# Reading a nanobody interface with a family I36 peptidase inhibitor

The starting design is a 116-residue nanobody that lays its three CDR loops and part of its framework against a family I36 peptidase inhibitor from Actinomycetes, possibly one domain of that protein.

Target sequence: MASLAIPACASGWLCLWEDANGGGRRLIFQSEGWQSLVPYGFERKTSSWRNNQPCSDAAILGDGAGGVLNLGDCAYGASMGSWDNRAVDVGA

Starting nanobody: QVQLQESGGGLVQAGGSLRLSCVASGRISSNRFDVWFRQAPGKERKFVAAIRRGAPGYAESVKGRFTISRDNAKNTVHLQMNSLKPEDTAVYYCHSILKRTGANYWGKGTQVTVSS

Every structure and binding effect here is computed by a predictive model, not measured. Numbering is sequential along each chain, with no antibody scheme, and residues are the nanobody's unless marked as the target's.

Phe33, Phe47, Ala50 and Ile97 gather around target Trp34. Arg52, Arg53 and Lys99 form salt bridges with an acidic patch, target Glu32 and Asp57, while framework residues cover the target's Gly64–Gly66 loop. Each candidate is compared with its parent sequence, the best design up to that point, which changes only when a candidate beats it.

## 1. Leu98Met and Gly102His

How do the CDR3 replacements Leu98Met and Gly102His fare?

Prediction: Predicted affinity falls. Leu98 only grazes target Ile60, as Gly102 does target Asn70. The candidate cannot be placed reliably on the target, and those faint contacts do not explain the loss.

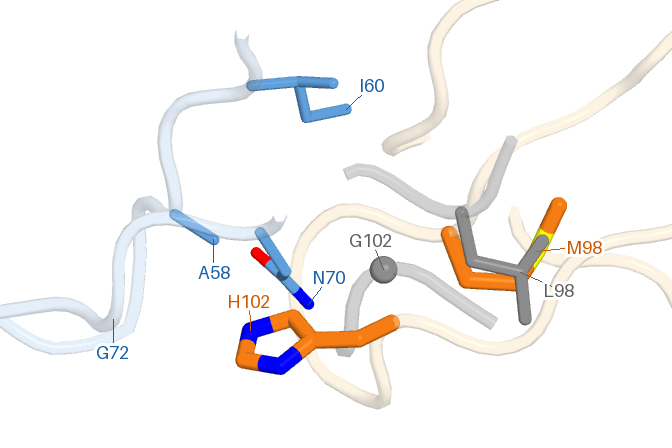
Leu98Met and Gly102His near target Ile60 and Asn70, with old side chains gray, new ones orange and target residues blue. These views use one predicted model apiece and draw its polar contacts as dashes; the text follows the consensus of the predictions, so the two can differ.

## 2. Ile97Thr and Asn104Asp

What follows from Ile97Thr with Asn104Asp?

Prediction: The pair comes out behind in the prediction. Ile97 rests against target Trp34, Ile60 and Val68, and Asn104 brushes target Val68. The new arrangement is uncertain, but added polarity and charge plausibly suit this nonpolar patch poorly.

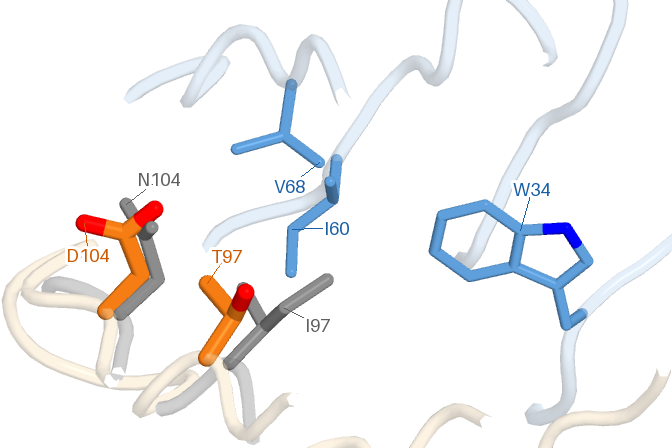
Ile97Thr and Asn104Asp with target Trp34, Ile60 and Val68.

## 3. Phe33Tyr, Val35Lys and Ala55Arg

What do Phe33Tyr, Val35Lys and Ala55Arg do together?

Prediction: Predicted affinity rises sharply, and all three enter the parent sequence. Tyr33 keeps phenylalanine's contacts with target Trp34 and Gly91 but trades target Gly33 and Ile60 for Glu32, hydrogen bonding to its backbone. Lys35, longer than valine, reaches target Trp34. Arg55 hydrogen bonds to target Ser31, where alanine only skimmed target Gly33.

Elsewhere, Arg45 gains a hydrogen bond to the backbone of target Ala65, while Ile97 loses its packing with target Trp34, and Lys99 with target Ala58. No single replacement can take the credit.

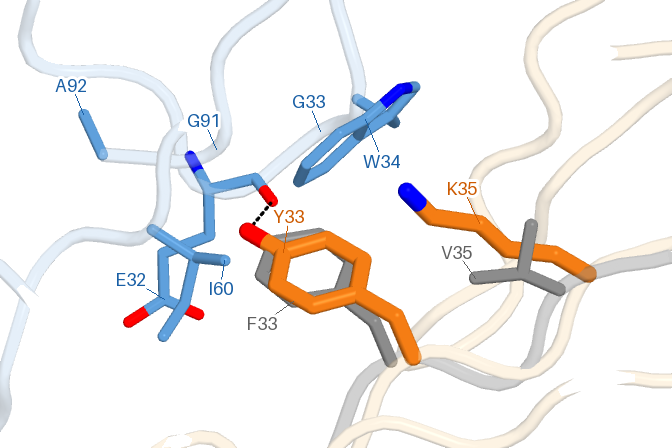
Phe33Tyr and Val35Lys among target Glu32, Trp34 and Gly91.

## 4. Lys99Trp

What happens with Lys99Trp alone?

Prediction: Predicted affinity decreases greatly. Lys99 forms a salt bridge with target Asp57 and hydrogen bonds to the target backbone at Ala58 and Ala92. The candidate finds no dependable placement, probably because a bulky, neutral ring cannot stand in for a flexible, charged amine.

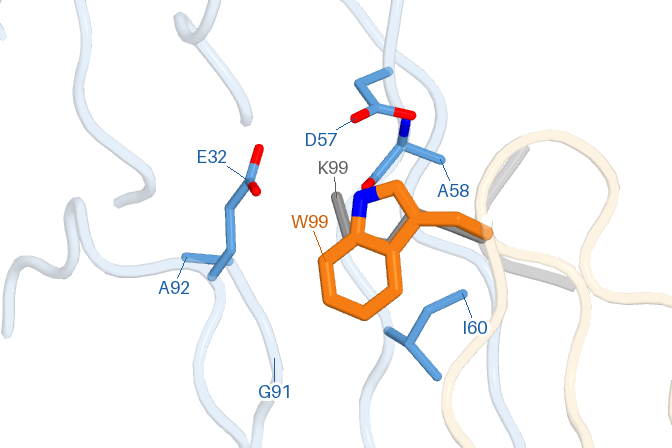
Lys99Trp, overlaid on the parent's pose, near target Asp57, Ala58 and Ala92.

## 5. Tyr33His

How does Tyr33His, an exchange of aromatic rings, compare?

Prediction: It comes out far behind in the prediction. Tyr33 fits against target Glu32, Trp34 and Gly91 and bonds to the target backbone. Histidine's contacts are unresolved, but its smaller, more polar ring may be unable to do both jobs.

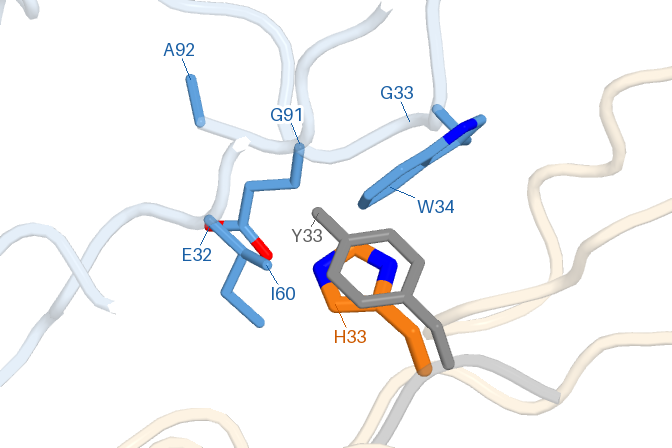
Tyr33His beside target Glu32, Trp34 and Gly91.

## 6. Tyr33Val, Thr101Asn and Asn104Ser

Where do Tyr33Val, Thr101Asn and Asn104Ser leave the design?

Prediction: Predicted affinity falls steeply. In the parent sequence, Thr101 bonds to target Asn70 through its backbone, and Asn104 hardly meets target Val68. Losing the tyrosine ring and hydroxyl therefore seems the likeliest cause, though that replacement is not isolated and no trustworthy complex emerges.

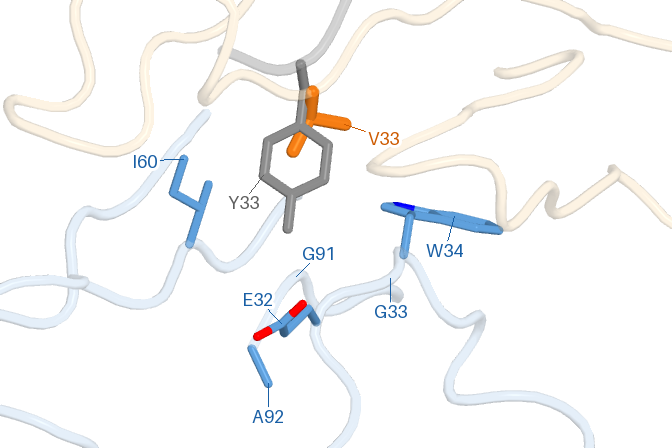
Tyr33Val with target Glu32, Trp34 and Gly91.

## 7. Asn31Gln, Arg52Trp and Lys99Arg

What is the effect of Asn31Gln, Arg52Trp and Lys99Arg?

Prediction: Predicted affinity decreases. Gln31 loses a faint contact with target Asp57. Trp52 lies against target Glu32 and Gly33 but cannot form arginine's salt bridge. Arg99 still bonds to the backbone of target Ala58, yet lacks lysine's bridge to target Asp57 and bond to target Ala92.

Lys35 also leaves target Trp34. Together, these losses may outweigh the new contacts that Arg53 and Arg55 make with target Glu32.

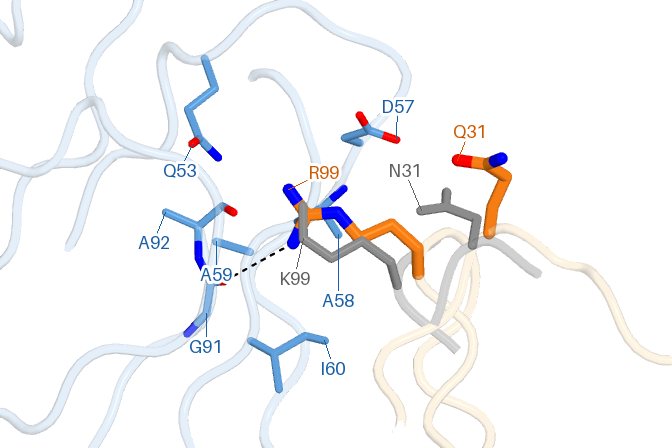
Lys99Arg and Asn31Gln near target Asp57, Ala58 and Ala92.

## 8. Asn31Gly, Arg53Lys and Arg100Ile

How does a candidate carrying Asn31Gly, Arg53Lys and Arg100Ile perform?

Prediction: There is a large decrease in predicted affinity. Beforehand, Asn31 grazes target Asp57, Arg53 pairs with target Glu32, and Arg100 hydrogen bonds to the backbone of target Ser56. Disturbing these polar links may be responsible, but the new pose is too uncertain to tell.

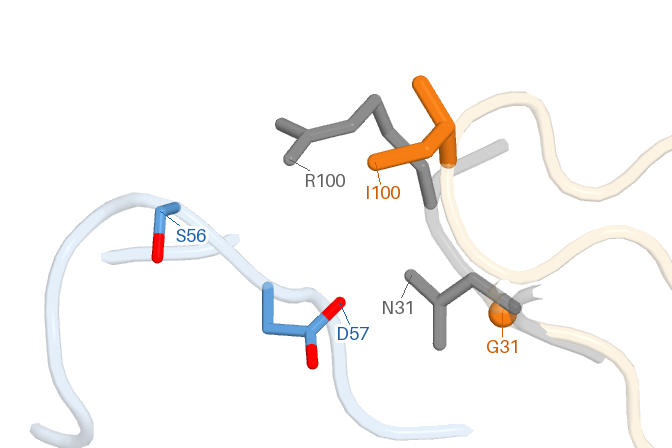
Arg100Ile and Asn31Gly, overlaid on the parent's pose, beside target Ser56 and Asp57.

## 9. Gly57Gln and Ile97Val

What comes of pairing Gly57Gln with Ile97Val?

Prediction: This candidate comes out ahead in the prediction and becomes the parent sequence. Gln57 settles against target Trp34, which glycine scarcely reached. Val97, smaller but still nonpolar, preserves the contacts with target Ile60 and Val68. Fuller coverage of the tryptophan is a plausible reason, although either replacement could contribute.

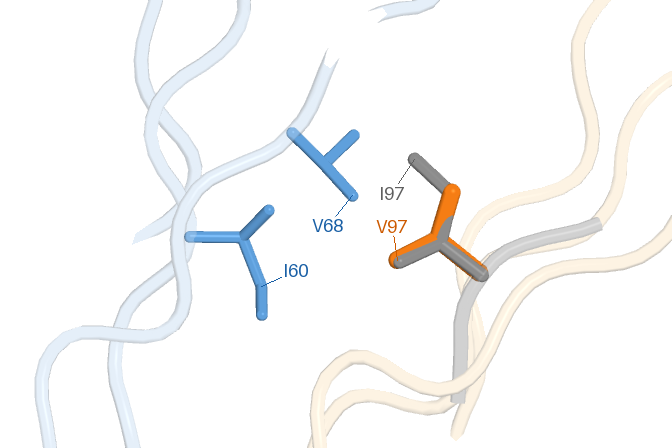
Ile97Val beside target Ile60 and Val68.

## 10. Arg52Gly

What does removing a side chain through Arg52Gly do?

Prediction: Predicted affinity holds about level, so Arg52 stays. Glycine gives up the salt bridge to target Glu32, while Lys99 gains packing with target Ala58. The bridge appears dispensable, perhaps because Arg53 also pairs with that glutamate.

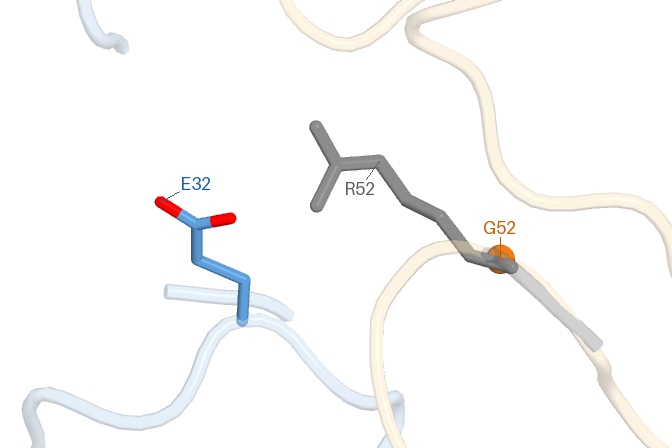
Arg52Gly next to target Glu32.

## 11. Lys35Trp

How does the design respond to Lys35Trp?

Prediction: Predicted affinity falls a long way. Both side chains contact target Trp34. With tryptophan, Tyr33 gains packing with target Ile60 and Lys99 with target Ala58, but His95 leaves target Gly66 and Asn104 leaves target Val68. The broad ring may shift CDR3 in a way that slender lysine does not.

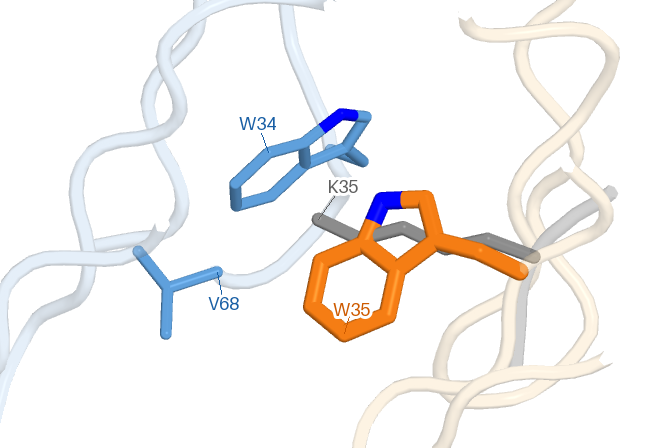
Lys35Trp with target Trp34 and Val68.

## 12. Tyr33Ser, Ala50Val and Arg53Tyr

What results from Tyr33Ser, Ala50Val and Arg53Tyr?

Prediction: The trio lands far behind in the prediction. Without a credible pose, the reasons are inferences. Serine removes the ring beside target Trp34, valine may crowd that tryptophan where Ala50 fits, and Tyr53 lacks the charge to pair with target Glu32.

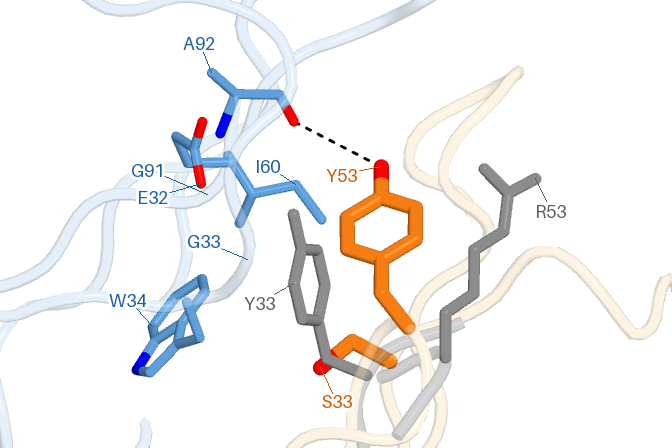
Tyr33Ser and Arg53Tyr near target Glu32, Trp34 and Gly91.

## 13. Asn31Arg, Arg100Pro and Thr101Arg

How do Asn31Arg, Arg100Pro and Thr101Arg turn out?

Prediction: Predicted affinity decreases sharply. The old residues make only glancing contacts around target Ser56, Asp57, Ala58 and Asn70, which leaves so large a loss unexplained. Proline might distort CDR3, but the candidate's placement is unreliable.

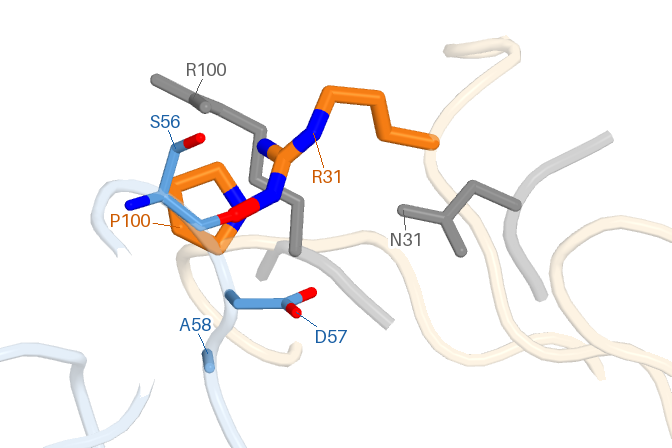
Arg100Pro and Asn31Arg beside target Ser56, Asp57 and Ala58.

## 14. His95Lys, Lys99Arg and Gly102Thr

What if His95Lys, Lys99Arg and Gly102Thr arrive together?

Prediction: Predicted affinity falls heavily. In the parent sequence, His95 lies against target Gly66, Lys99 bridges to target Asp57, and Gly102 skims target Ile60, Val68 and Asn70. No convincing complex forms in the model. As in candidate 7, arginine may fit lysine's site poorly, though neither candidate isolates it.

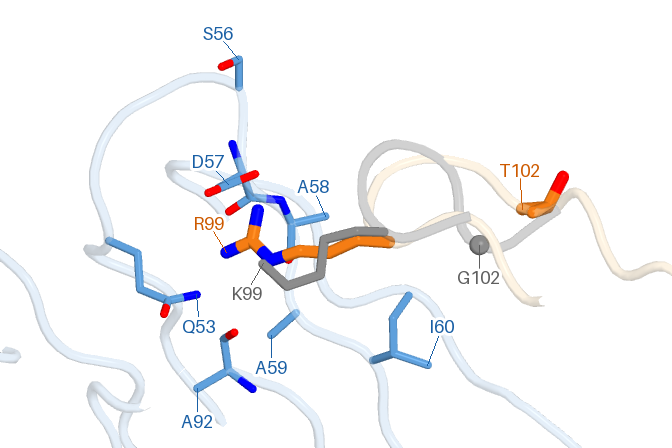
Lys99Arg and Gly102Thr, overlaid on the parent's pose, near target Asp57, Ala58 and Ile60.

## 15. Arg55Asn

How does Arg55Asn fare by itself?

Prediction: Predicted affinity increases, and Asn55 joins the parent sequence. Arg55 hydrogen bonds to target Ser31, whereas asparagine has no lasting contact with the target. The contacts do not explain the gain, but that bond seems unnecessary.

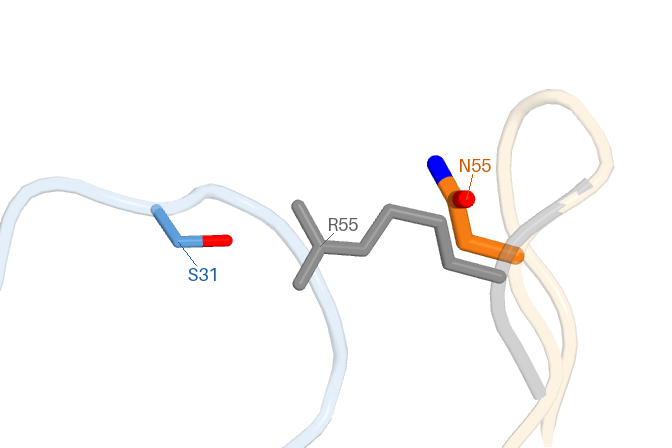
Arg55Asn near target Ser31.

## 16. Tyr33Leu and His95Lys

What happens when Tyr33Leu accompanies His95Lys?

Prediction: The candidate comes out far behind in the prediction. Leucine has no hydroxyl to offer the backbone of target Glu32, and lysine replaces a ring resting on target Gly66. Either could matter, and the new contacts cannot be read with confidence.

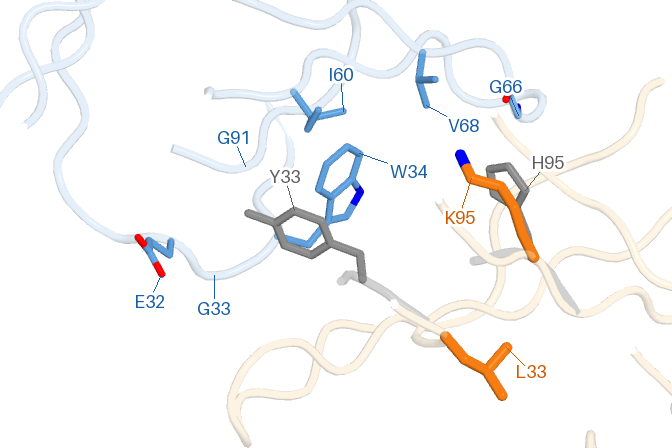
Tyr33Leu and His95Lys, overlaid on the parent's pose, with target Glu32, Trp34 and Gly66.

## 17. Val97Leu, Leu98Phe and Lys99Arg

How do the adjacent replacements Val97Leu, Leu98Phe and Lys99Arg compare?

Prediction: Predicted affinity decreases steeply. Val97 meets target Ile60 and Val68, Leu98 is marginal, and Lys99 now lies along target Glu32 and Asp57 while keeping its bonds to the target backbone. The candidate's pose is unsettled. Each replacement keeps its broad chemical character, suggesting that shape matters here.

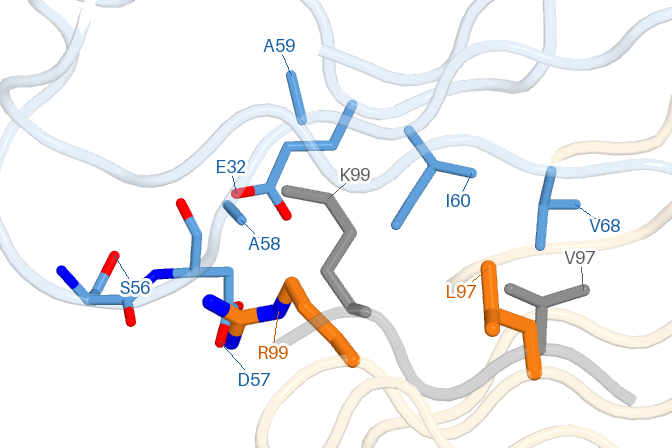
Lys99Arg and Val97Leu, overlaid on the parent's pose, near target Asp57, Ile60 and Val68.

## 18. Leu98Tyr and Asn104Thr

What do Leu98Tyr and Asn104Thr bring?

Prediction: They come out behind in the prediction. Tyr98 loses leucine's light touch on target Ile60, while Thr104 retains contact with target Val68. His95 parts from target Gly66, and the Arg100 backbone loses a hydrogen bond to target Asn70, so CDR3 may sit less snugly.

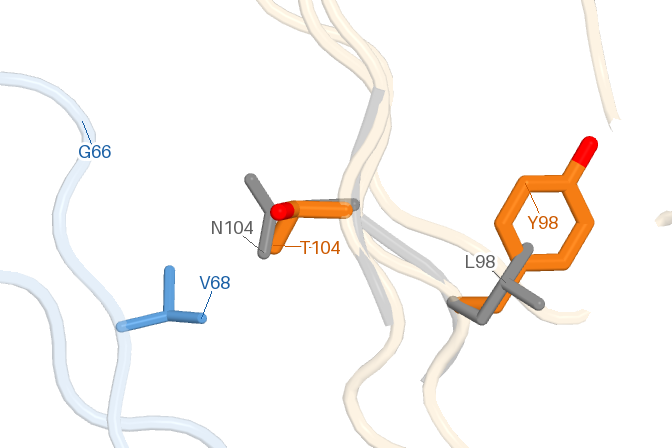
Asn104Thr and Leu98Tyr with target Gly66 and Val68.

## 19. Gly102Gln

What does adding a side chain through Gly102Gln do?

Prediction: Predicted affinity falls sharply. Gln102 presses against target Asn70, which glycine only brushed, and Tyr33 gains contact with target Ile60. However, the Arg100 backbone loses its bond to target Asn70. Glycine's small size or flexibility may let the loop lie close to this target strand.

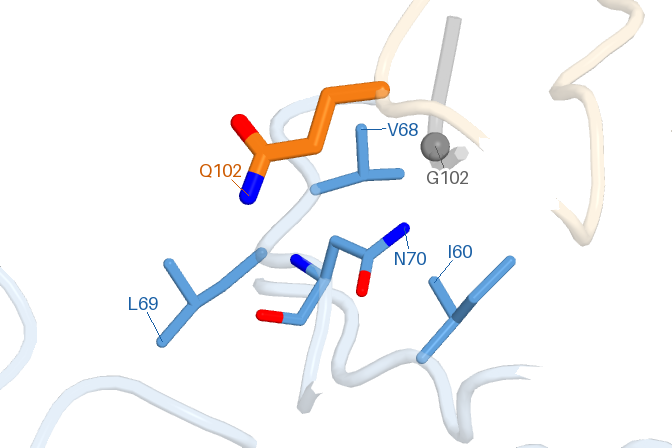
Gly102Gln beside target Ile60, Val68 and Asn70.

## The resulting design

Candidate 15 is the best overall, carrying Phe33Tyr, Val35Lys, Ala55Asn, Gly57Gln and Ile97Val relative to the starting design. It comes out far ahead of that design in the prediction, and its interface is modelled with moderate confidence.

Final nanobody: QVQLQESGGGLVQAGGSLRLSCVASGRISSNRYDKWFRQAPGKERKFVAAIRRGNPQYAESVKGRFTISRDNAKNTVHLQMNSLKPEDTAVYYCHSVLKRTGANYWGKGTQVTVSS

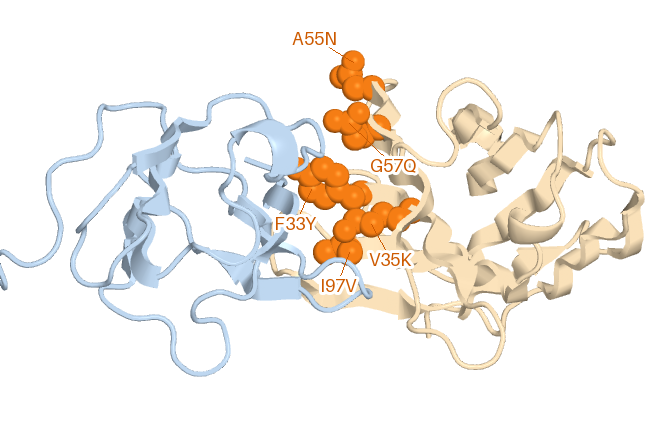
The whole complex, with the target pale blue, the nanobody pale orange and side chains that differ from the start as orange spheres.

## What this target wants from a binder

The predictions favor surrounding target Trp34 with Tyr33, Lys35, Phe47, Ala50 and Gln57. Position 33 appears to need a ring that also hydrogen bonds to the backbone of target Glu32, and every candidate that removes the tyrosine falls far behind. Position 35 favors slender lysine over tryptophan.

At the acidic patch, the favored designs keep Lys99, with its bonds to the target backbone, and positively charged Arg53. Arg52 seems optional, and position 55 does better with asparagine than arginine. A branched, nonpolar residue at 97 covers target Ile60 and Val68, while Phe37, Arg45, Phe47, His95 and Trp106 line the target's Gly64–Gly66 loop.

The predictions argue against tryptophan at 35 or 99 and against enlarging Gly102. Less certainly, since these changes come only in combinations, they disfavor polarity at 97, arginine at 99 and replacing His95, Leu98 or Asn104. An added contact does not ensure higher predicted affinity, especially when CDR3 loses contacts elsewhere.